# Substitutions in a minibinder against a Fusibacter B3/B4 domain protein

The target is a B3/B4 tRNA-binding domain-containing protein from Fusibacter.

Target sequence: MVDIKIDSELKSKLPEVRLGILLYEVSVAESSEALQAEMTAIFQDFKGRVAASEISKLPNVLKARAGYRALGKDPTKYRVSSEKLMRRIARGEGVDRINNIVDLSNLISVVSMNSIGTYDYDQILGPVLFTSGKASETYLNIGGQEMNLENLPILKDAHKPFGSTTADSRATAVNEATQRILMNIISFDAEDPLEAHLNYAEQLLNKYGAGKPIEKKIVA

Starting minibinder: MAEIVFILLDQRSKFSEKELKEIIKKATAANKKTDDPEEKDILNYIIELANFRLKIKKVEKQR

Modelled complex:
């Protein structure tokens, strides 16, 4: 069972915030042609539906940005990861294709319009806390850039911050050796259909990730 | 097909209860007929999103 909690101080500032949690055994592999084709078709549907100029007005993006502002983080400088993906798609830049698990995370993030962190669970050490970053907290993101975590919504284990709603760290990145993943769908809106997002994610993990469920829950 | 998901997620989009029930009915029937796993996944999602919208409308009437 995953021991994950929302920090009470964070929850007081963001009373609507919830986490959709999936713990899954998976087989990491190159994404199949079927998954690639589905992603292309869905991203084309998104691009045809949402102009880049309208992304900041989408309800899920507005709620995430309001959440960042309530914590004191500028959402125009530290965009939620889902907004970054949606903007790339709307501009015709596409989304990088990495492996089946990372690709699924990106697909689900765009479809649900929510930020998703997906982590190698065996690199998470002890209980997990969703909290606001402290002054001087940093990590290297997957792209090799040092990130300032101050006032950013982040995930910490007993030893380290390892993920955030903007960009994840290298420490828990999914790779070819990963056998278990923790998928975290972050919702800034109490009226977001988070259970539906989780059910969709499970269907895709089962189909494309050889997924075997261990745990599913909502942390509020 | 994913276009309907994006519309159902946009709370600014207006749907009557009748329209939501029709979406559920059509998506359920299409799900039973299709052998395409990708279509089944998105149709299941559409059904859940439309049901969620119905729940929201019932709560709003009770306010």
């Amino acid at each position: 069972m995953v021991d994950i909690k929302i920090d009470s101080e964070l929850k007081s500032k963001l009373p609507e915030v919830r986490l959709g949690i999936l713990l899954y055994e998976v087989s990491v592999a190159e994404s199949s042609e079927a998954l690639q084709a589905e992603m292309t078709a869905i991203f084309q549907d998104f691009k045809g539906r949402v102009a880049a100029s309208e992304i900041s007005k989408l309800p899920n993006v507005l709620k995430a940005r309001a959440g960042y502002r309530a914590l004191g983080k500028d959402p125009t400088k530290y965009r939620v990861s889902s907004e970054k993906l949606m903007r790339r798609i709307a501009r015709g830049e596409g989304v990088d294709r990495i492996n089946n698990i990372v690709d699924l995370s990106n697909l689900i993030s765009v479809v649900s319009m929510n930020s998703i962190g997906t982590y190698d669970y065996d690199q998470i050490l002890g209980p997990v806390l969703f909290t606001s970053g402290k002054a001087s907290e940093t990590y290297l993101n997957i792209g090799g850039q040092e990130m300032n975590l101050e006032n950013l919504p982040i995930l910490k284990d007993a030893h380290k911050p390892f993920g955030s709603t903007t960009a994840d760290s290298r420490a828990t990145a999914v790779n070819e050796a990963t056998q278990r993943i923790l998928m975290n769908i972050i919702s800034f809106d109490a009226e977001d259909p988070l259970e539906a997002h989780l059910n969709y994610a499970e269907q895709l993990l089962n189909k494309y990730g050889a997924g075997k469920p261990i745990e599913k829950k909502i942390v509020a | 097909m994913a276009e309907i998901v994006f519309i159902l997620l946009d709370q600014r989009s207006k749907f009557s209860e009748k329209e939501l029930k029709e979406i559920i009915k059509k998506a359920t029937a299409a799900n039973k007929k299709t052998d395409d796993p990708e279509e089944k996944d998105i149709l299941n999602y559409i059904i859940e999103l439309a049901n969620f919208r119905l729940k929201i409308k019932k709560v709003e009437k009770q306010r």

All structures here are computed, as is every judgment that a change strengthens, weakens or preserves binding; nothing is measured.

## Mutant 1

The substitution is Q to R at position 11, a binder loop residue that hydrogen-bonds to target D189. The resulting sequence is predicted to bind more tightly and becomes the working design. R11 forms a salt bridge with D189, and the neighboring binder R12 now rests against target K57. A positive side chain probably suits this acidic target loop better than a neutral amide.

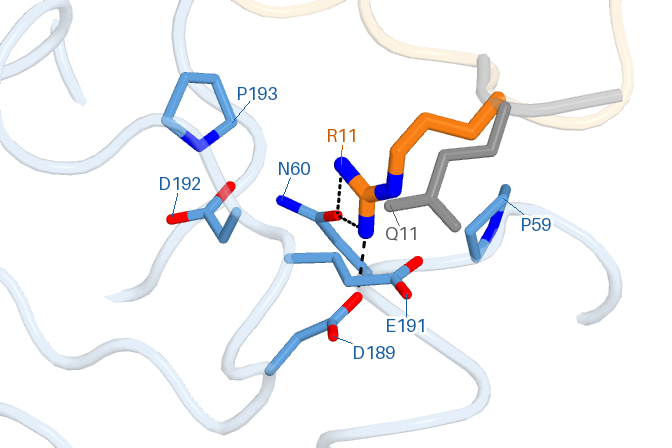
Q to R at position 11 near target N60, D189, E191 and D192, with the old side chain gray, the new one orange and target residues blue. Only one of the repeated predictions is pictured each time, with dashes for its possible hydrogen bonds; a bond that most other predictions lack is treated as absent in the text.

## Mutant 2

V to F at position 5 replaces a first-helix residue that only grazes target V111. The predicted result is a large affinity loss. F5 does pack against V111, but binder A2 loses its contact with target I42 and its backbone hydrogen bond to target D45. The ring may be shifting the start of the helix.

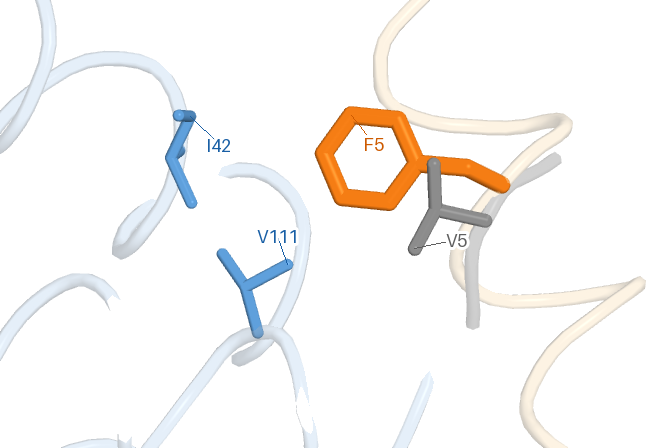
V to F at position 5, with target I42 and V111.

## Mutant 3

This mutant combines R to E at position 12, E to R at 38 and F to R at 52. Binder R12 contacts target K57, including its backbone. Binder E38 hydrogen-bonds to target Y208 and crowds the target's own E38, while binder F52 lies on target E191, D192 and P193. The combination severely compromises predicted affinity. No reliable binding mode emerges, and the substitutions cannot be judged separately.

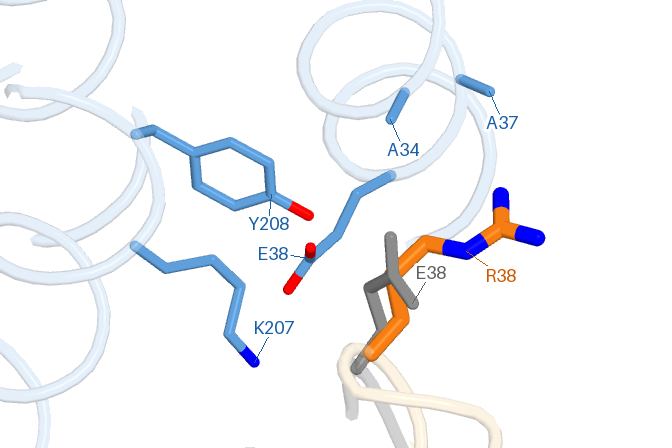
E to R at position 38, with target E38, K207 and Y208.

## Mutant 4

V to D at position 5 puts a carboxylate where the valine brushes target V111. Introducing it sharply lowers predicted affinity, and the binder cannot be placed with confidence. With both a ring and a charge faring badly, this position probably needs a compact, nonpolar side chain.

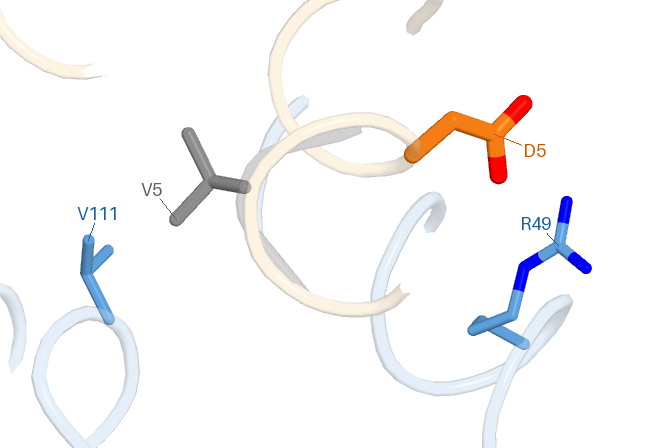
V to D at position 5, laid onto the earlier design's pose, with target R49 and V111.

## Mutant 5

Next is Y to V at position 45, in the binder's third helix. The tyrosine packs against target V111, A196, H197 and Y200 and hydrogen-bonds to H197. This sequence is predicted to bind far more loosely, with no dependable pose. Valine is hydrophobic, but presumably too short to fill the site, and it offers no hydrogen bond.

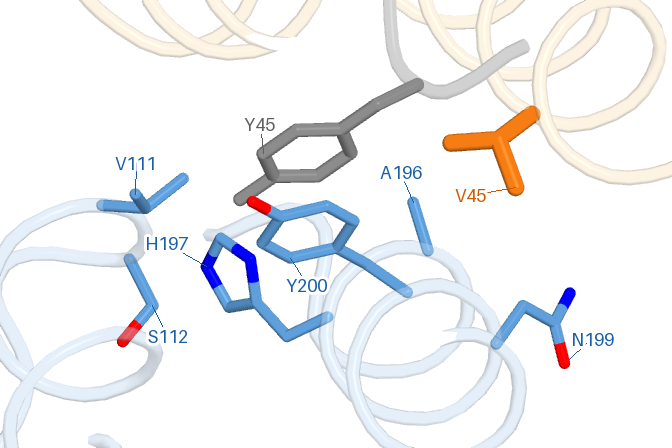
Y to V at position 45, with target V111, A196, H197 and Y200.

## Mutant 6

Y to E at position 45 replaces the same ring, between target V111, A196, H197 and Y200, with an acid. Predicted affinity suffers a large loss, and the docking is again uncertain. Glutamate can hydrogen-bond, but it likely cannot replace the ring's packing, and burying its charge would be costly.

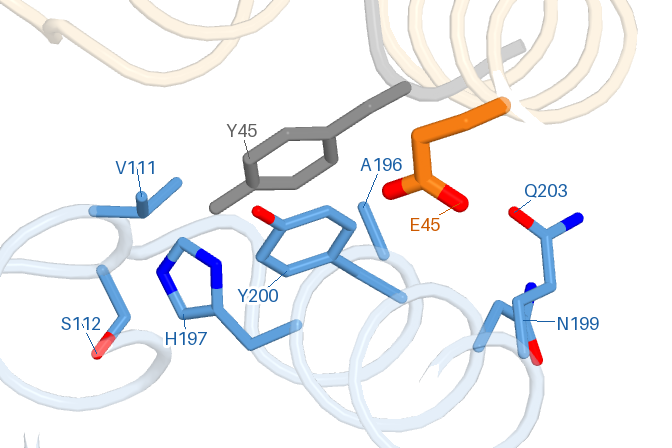
Y to E at position 45, with target V111, H197, Y200 and Q203.

## Mutant 7

Here the substitutions are V to A at position 5, E to P at 38 and Y to F at 45. The old residues respectively skim target V111, contact target E38 and Y208, and fill the site at target H197. Together the changes badly compromise predicted affinity.

Binder F45 keeps the ring contacts but loses the hydrogen bond to H197. P38 touches target E38 without bonding to Y208, and A5 makes no lasting contact. The lost hydrogen bonds may matter, but the tyrosine hydroxyl is not tested on its own.

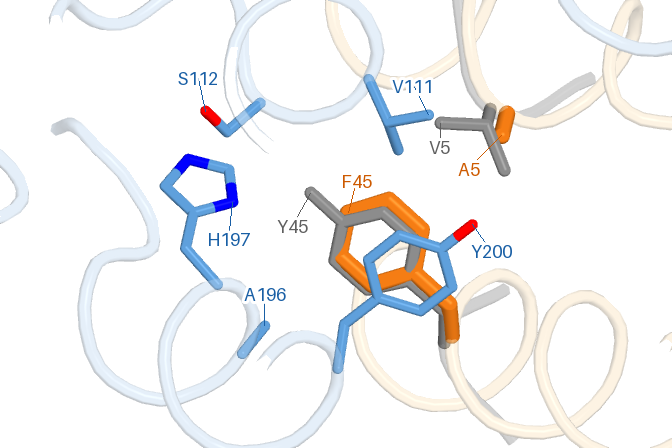
Y to F at position 45 and V to A at 5, with target V111, A196, H197 and Y200.

## Mutant 8

This mutant carries E to D at position 3, D to Q at 41 and F to V at 52. Binder E3 sits against the like-charged target D45, D41 touches target Q203 and pairs with K207, and F52 covers target E191 through P193. Introducing the set lowers predicted affinity.

Binder D3 hardly reaches D45, Q41 keeps Q203 but loses the salt bridge, and V52 retains only P193. Binder E38 picks up a salt bridge to K207, apparently too little to offset the other changes.

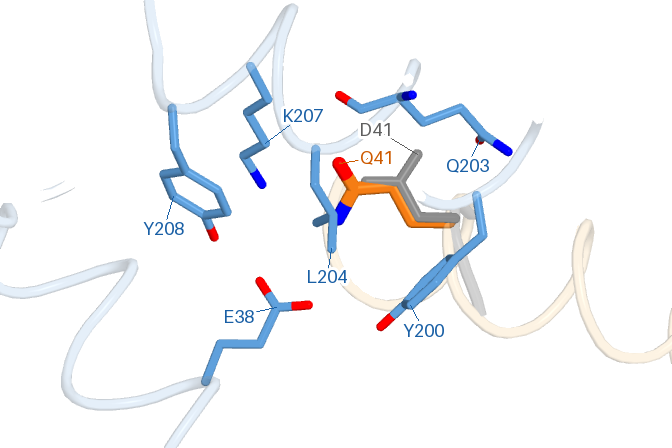
D to Q at position 41, with target E38, Q203 and K207.

## Mutant 9

R to F at position 12, Y to K at 45 and M in place of F at 52 alter the residues facing target K57, H197 and P193, respectively. The sequence is predicted to bind much more loosely and has no well-defined placement. Losing Y45 could suffice, given the single substitutions there, so little can be inferred about the other two positions.

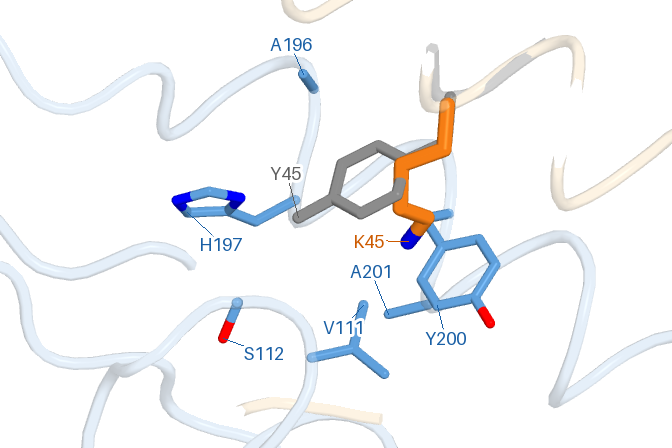
Y to K at position 45, laid onto the earlier design's pose, with target V111, A196, H197 and Y200.

## Mutant 10

E to K at position 3 reverses a charge lying against target D45. Predicted affinity is about level, and the working design keeps E3. K3 packs on D45 without forming a salt bridge. The original repulsion probably costs little, perhaps because water screens charges near the end of the helix.

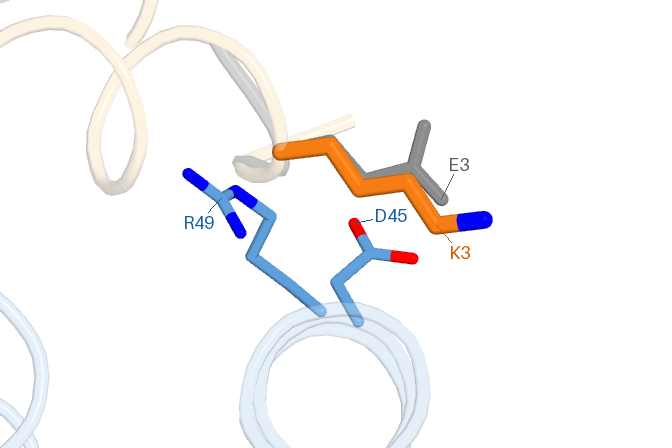
E to K at position 3, with target D45 and R49.

## Mutant 11

The substitutions are E to F at position 3, R to A at 12 and E to N at 48. Binder E3 adjoins target D45, R12 contacts target K57, and E48 packs on target A196 and N199, hydrogen-bonding to the latter. The combination strongly compromises predicted affinity, leaving no trustworthy model of the complex. Shortening residues 12 and 48 could remove useful contacts, though neither change is isolated.

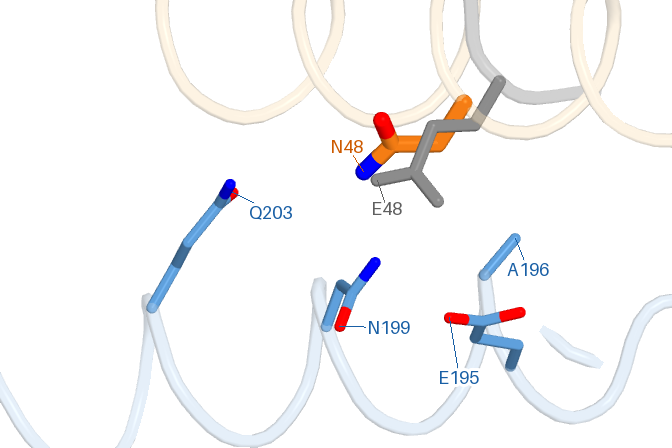
E to N at position 48, with target A196 and N199.

## Mutant 12

This mutant has E to Y at position 3, I to E at 7 and D to W at 41. The old residues touch target D45, target R49, and target Q203 and K207, respectively. Introducing them lowers predicted affinity.

Binder Y3 packs on R49, E7 forms a salt bridge with it, and W41 contacts K207 and hydrogen-bonds to Q203. These contacts do not readily explain the decline, although, as in mutant 8, the salt bridge from position 41 to K207 is gone.

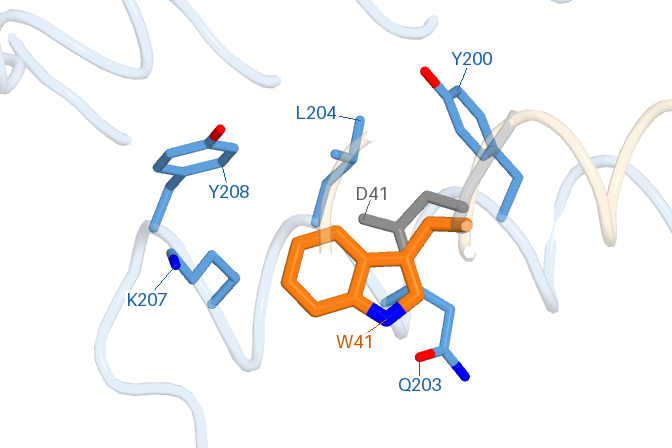
D to W at position 41, with target Y200, Q203 and K207.

## Mutant 13

P to A at position 37, E to Y at 38 and L to F at 49 all fall in the third helix. Binder P37 grazes target K207, binder E38 meets target E38 and Y208, and L49 rests on target P193. This sequence is predicted to bind far more loosely, and its position on the target is unresolved. The added rings may crowd the interface, but that is conjecture.

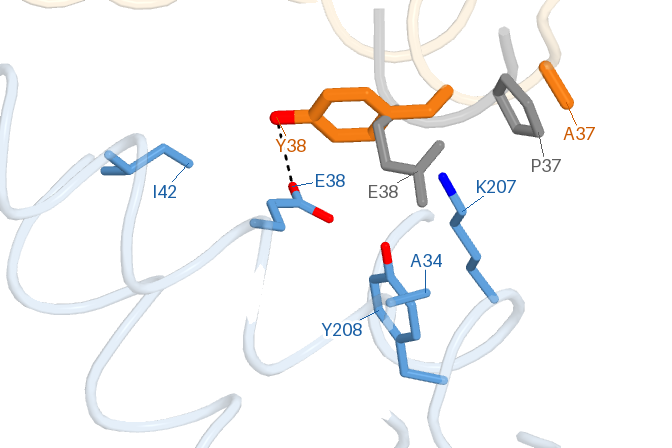
E to Y at position 38 and P to A at 37, with target E38, K207 and Y208.

## Mutant 14

E to S at position 38 replaces the binder glutamate that hydrogen-bonds to target Y208 while pressing against target E38. The predicted result is a large affinity gain, and this becomes the working design.

S38 hydrogen-bonds to target E38, K207 and Y208. The small hydroxyl probably relieves the repulsion while satisfying the polar groups around it. R, P and Y also removed the acid, in mutants that fared poorly, so size and hydrogen bonding may matter too, though those mutants carried other changes.

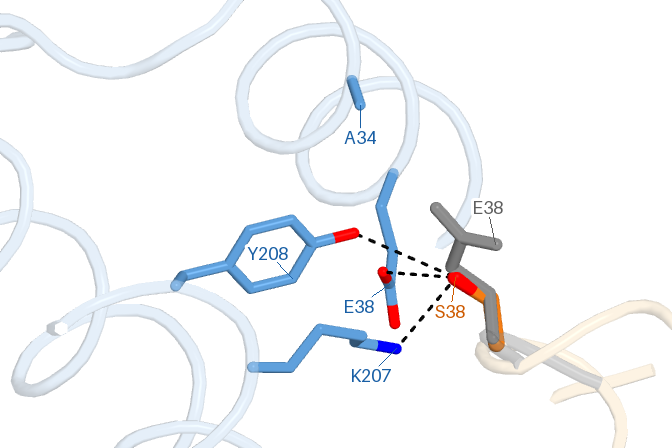
E to S at position 38, with target E38, K207 and Y208.

## Mutant 15

Y to H at position 45, E to V at 48 and F to R at 52 change successive turns of the third helix. The old side chains contact target H197 and Y200, A196 and N199, and E191 through P193, respectively. The set heavily compromises predicted affinity, and no convincing pose is found. Remodeling this whole face probably removes too much packing, even with S38 present.

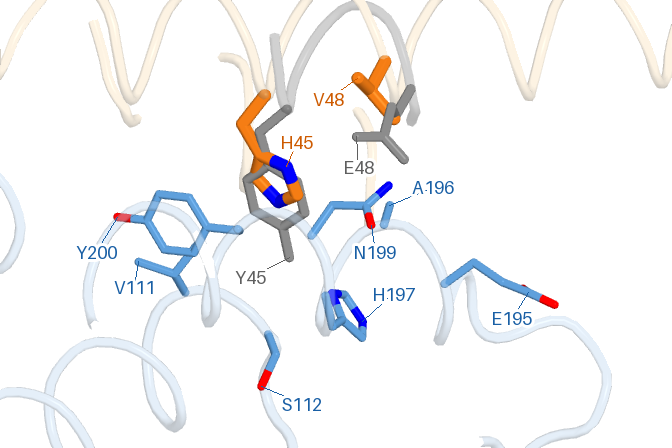
Y to H at position 45 and E to V at 48, with target A196, H197, N199 and Y200.

## Mutant 16

The substitutions are L to N at position 9, S to I at 13 and I to M at 42. Binder L9 packs on target S112, M113 and P193, loop residue S13 has no stable partner, and binder I42 touches target Y200. Introducing them raises predicted affinity, and all three enter the working design.

N9 hydrogen-bonds to the backbone of target V111, I13 brushes target R49, and M42 packs on target I42. Binder F6 also gains target V110, R11 a salt bridge to target D192, and R12 contact with target P59, while A2 loses its backbone bond to target D45. The first helix and its loop may be seating better, but no single substitution can take the credit.

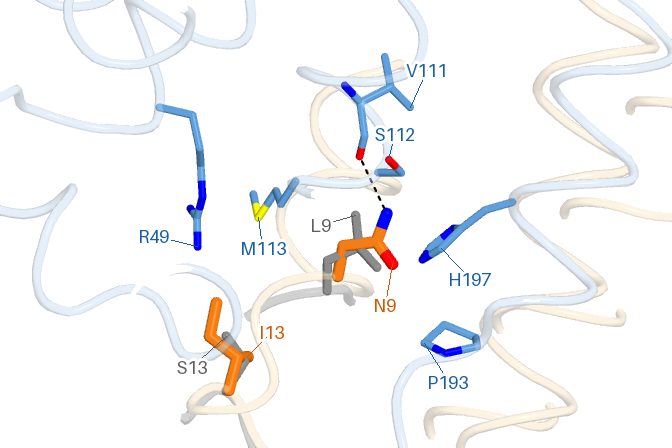
L to N at position 9 and S to I at 13, with target R49, V111, S112 and M113.

## Mutant 17

This mutant combines E to I at position 3, D to T at 35 and I to K at 56. Binder E3 and I56 lightly touch target D45 and E191, respectively, and loop residue D35 has no regular contact. The sequence is predicted to bind about as tightly and is not carried forward. I3 packs on D45, K56 forms a salt bridge with E191, and T35 stays free. Contacts at the rim may be too exposed to add much.

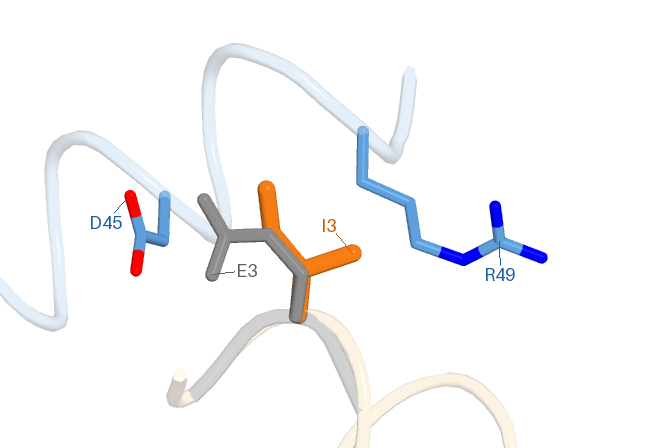
E to I at position 3, with target D45 and R49.

## Mutant 18

Here the changes are I to M at position 7, S to T at 16 and P to S at 37. Binder I7 packs on target R49, S16 makes no persistent contact, and P37 skims target K207. Predicted affinity is essentially unchanged, so the working design stands. M7, T16 and S37 repeat the old contact pattern, which likely explains the tie.

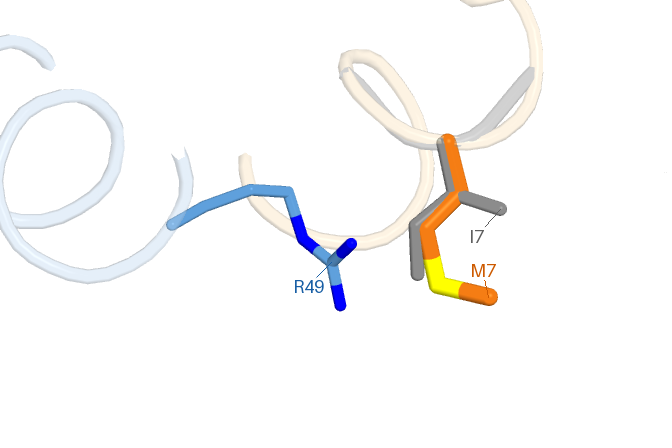
I to M at position 7, with target R49.

## The final design and what the target wants

The best design is mutant 16, carrying N9, R11, I13, S38 and M42. It is predicted to bind far better than the start, with a confidently modeled interface.

Final sequence: MAEIVFILNDRRIKFSEKELKEIIKKATAANKKTDDPSEKDMLNYIIELANFRLKIKKVEKQR

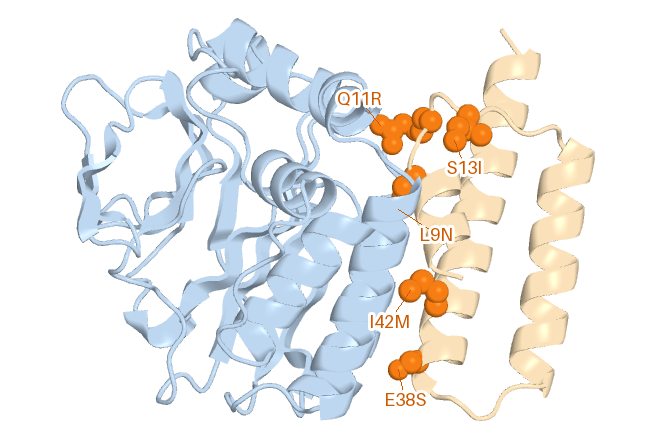
The final complex, with the target pale blue, the binder pale orange and side chains that differ from the start as orange spheres.

The predictions favor a tyrosine at binder position 45, packed among target V111, A196, H197 and Y200 and hydrogen-bonded to H197. They also favor serine at 38, within the polar cluster of target E38, K207 and Y208, and arginine at 11, facing the target's acidic D189 loop. Each of these has support from single substitutions, as does keeping valine at 5.

The rest is less certain. In the models, binder F6 covers the largely hydrophobic patch around target F46, V111 and M113, while L49 and F52 cover target P193. Binder D41 pairs with target K207, E48 bonds to target N199, and R12 reaches target E54, K57 and P59. N9, I13 and M42 are favored as a group.

The predictions argue against replacing Y45, putting a ring or an acid at position 5, or setting a glutamate against target E38. Extra salt bridges at the rim bring no evident predicted benefit, and position 3 tolerates quite different side chains.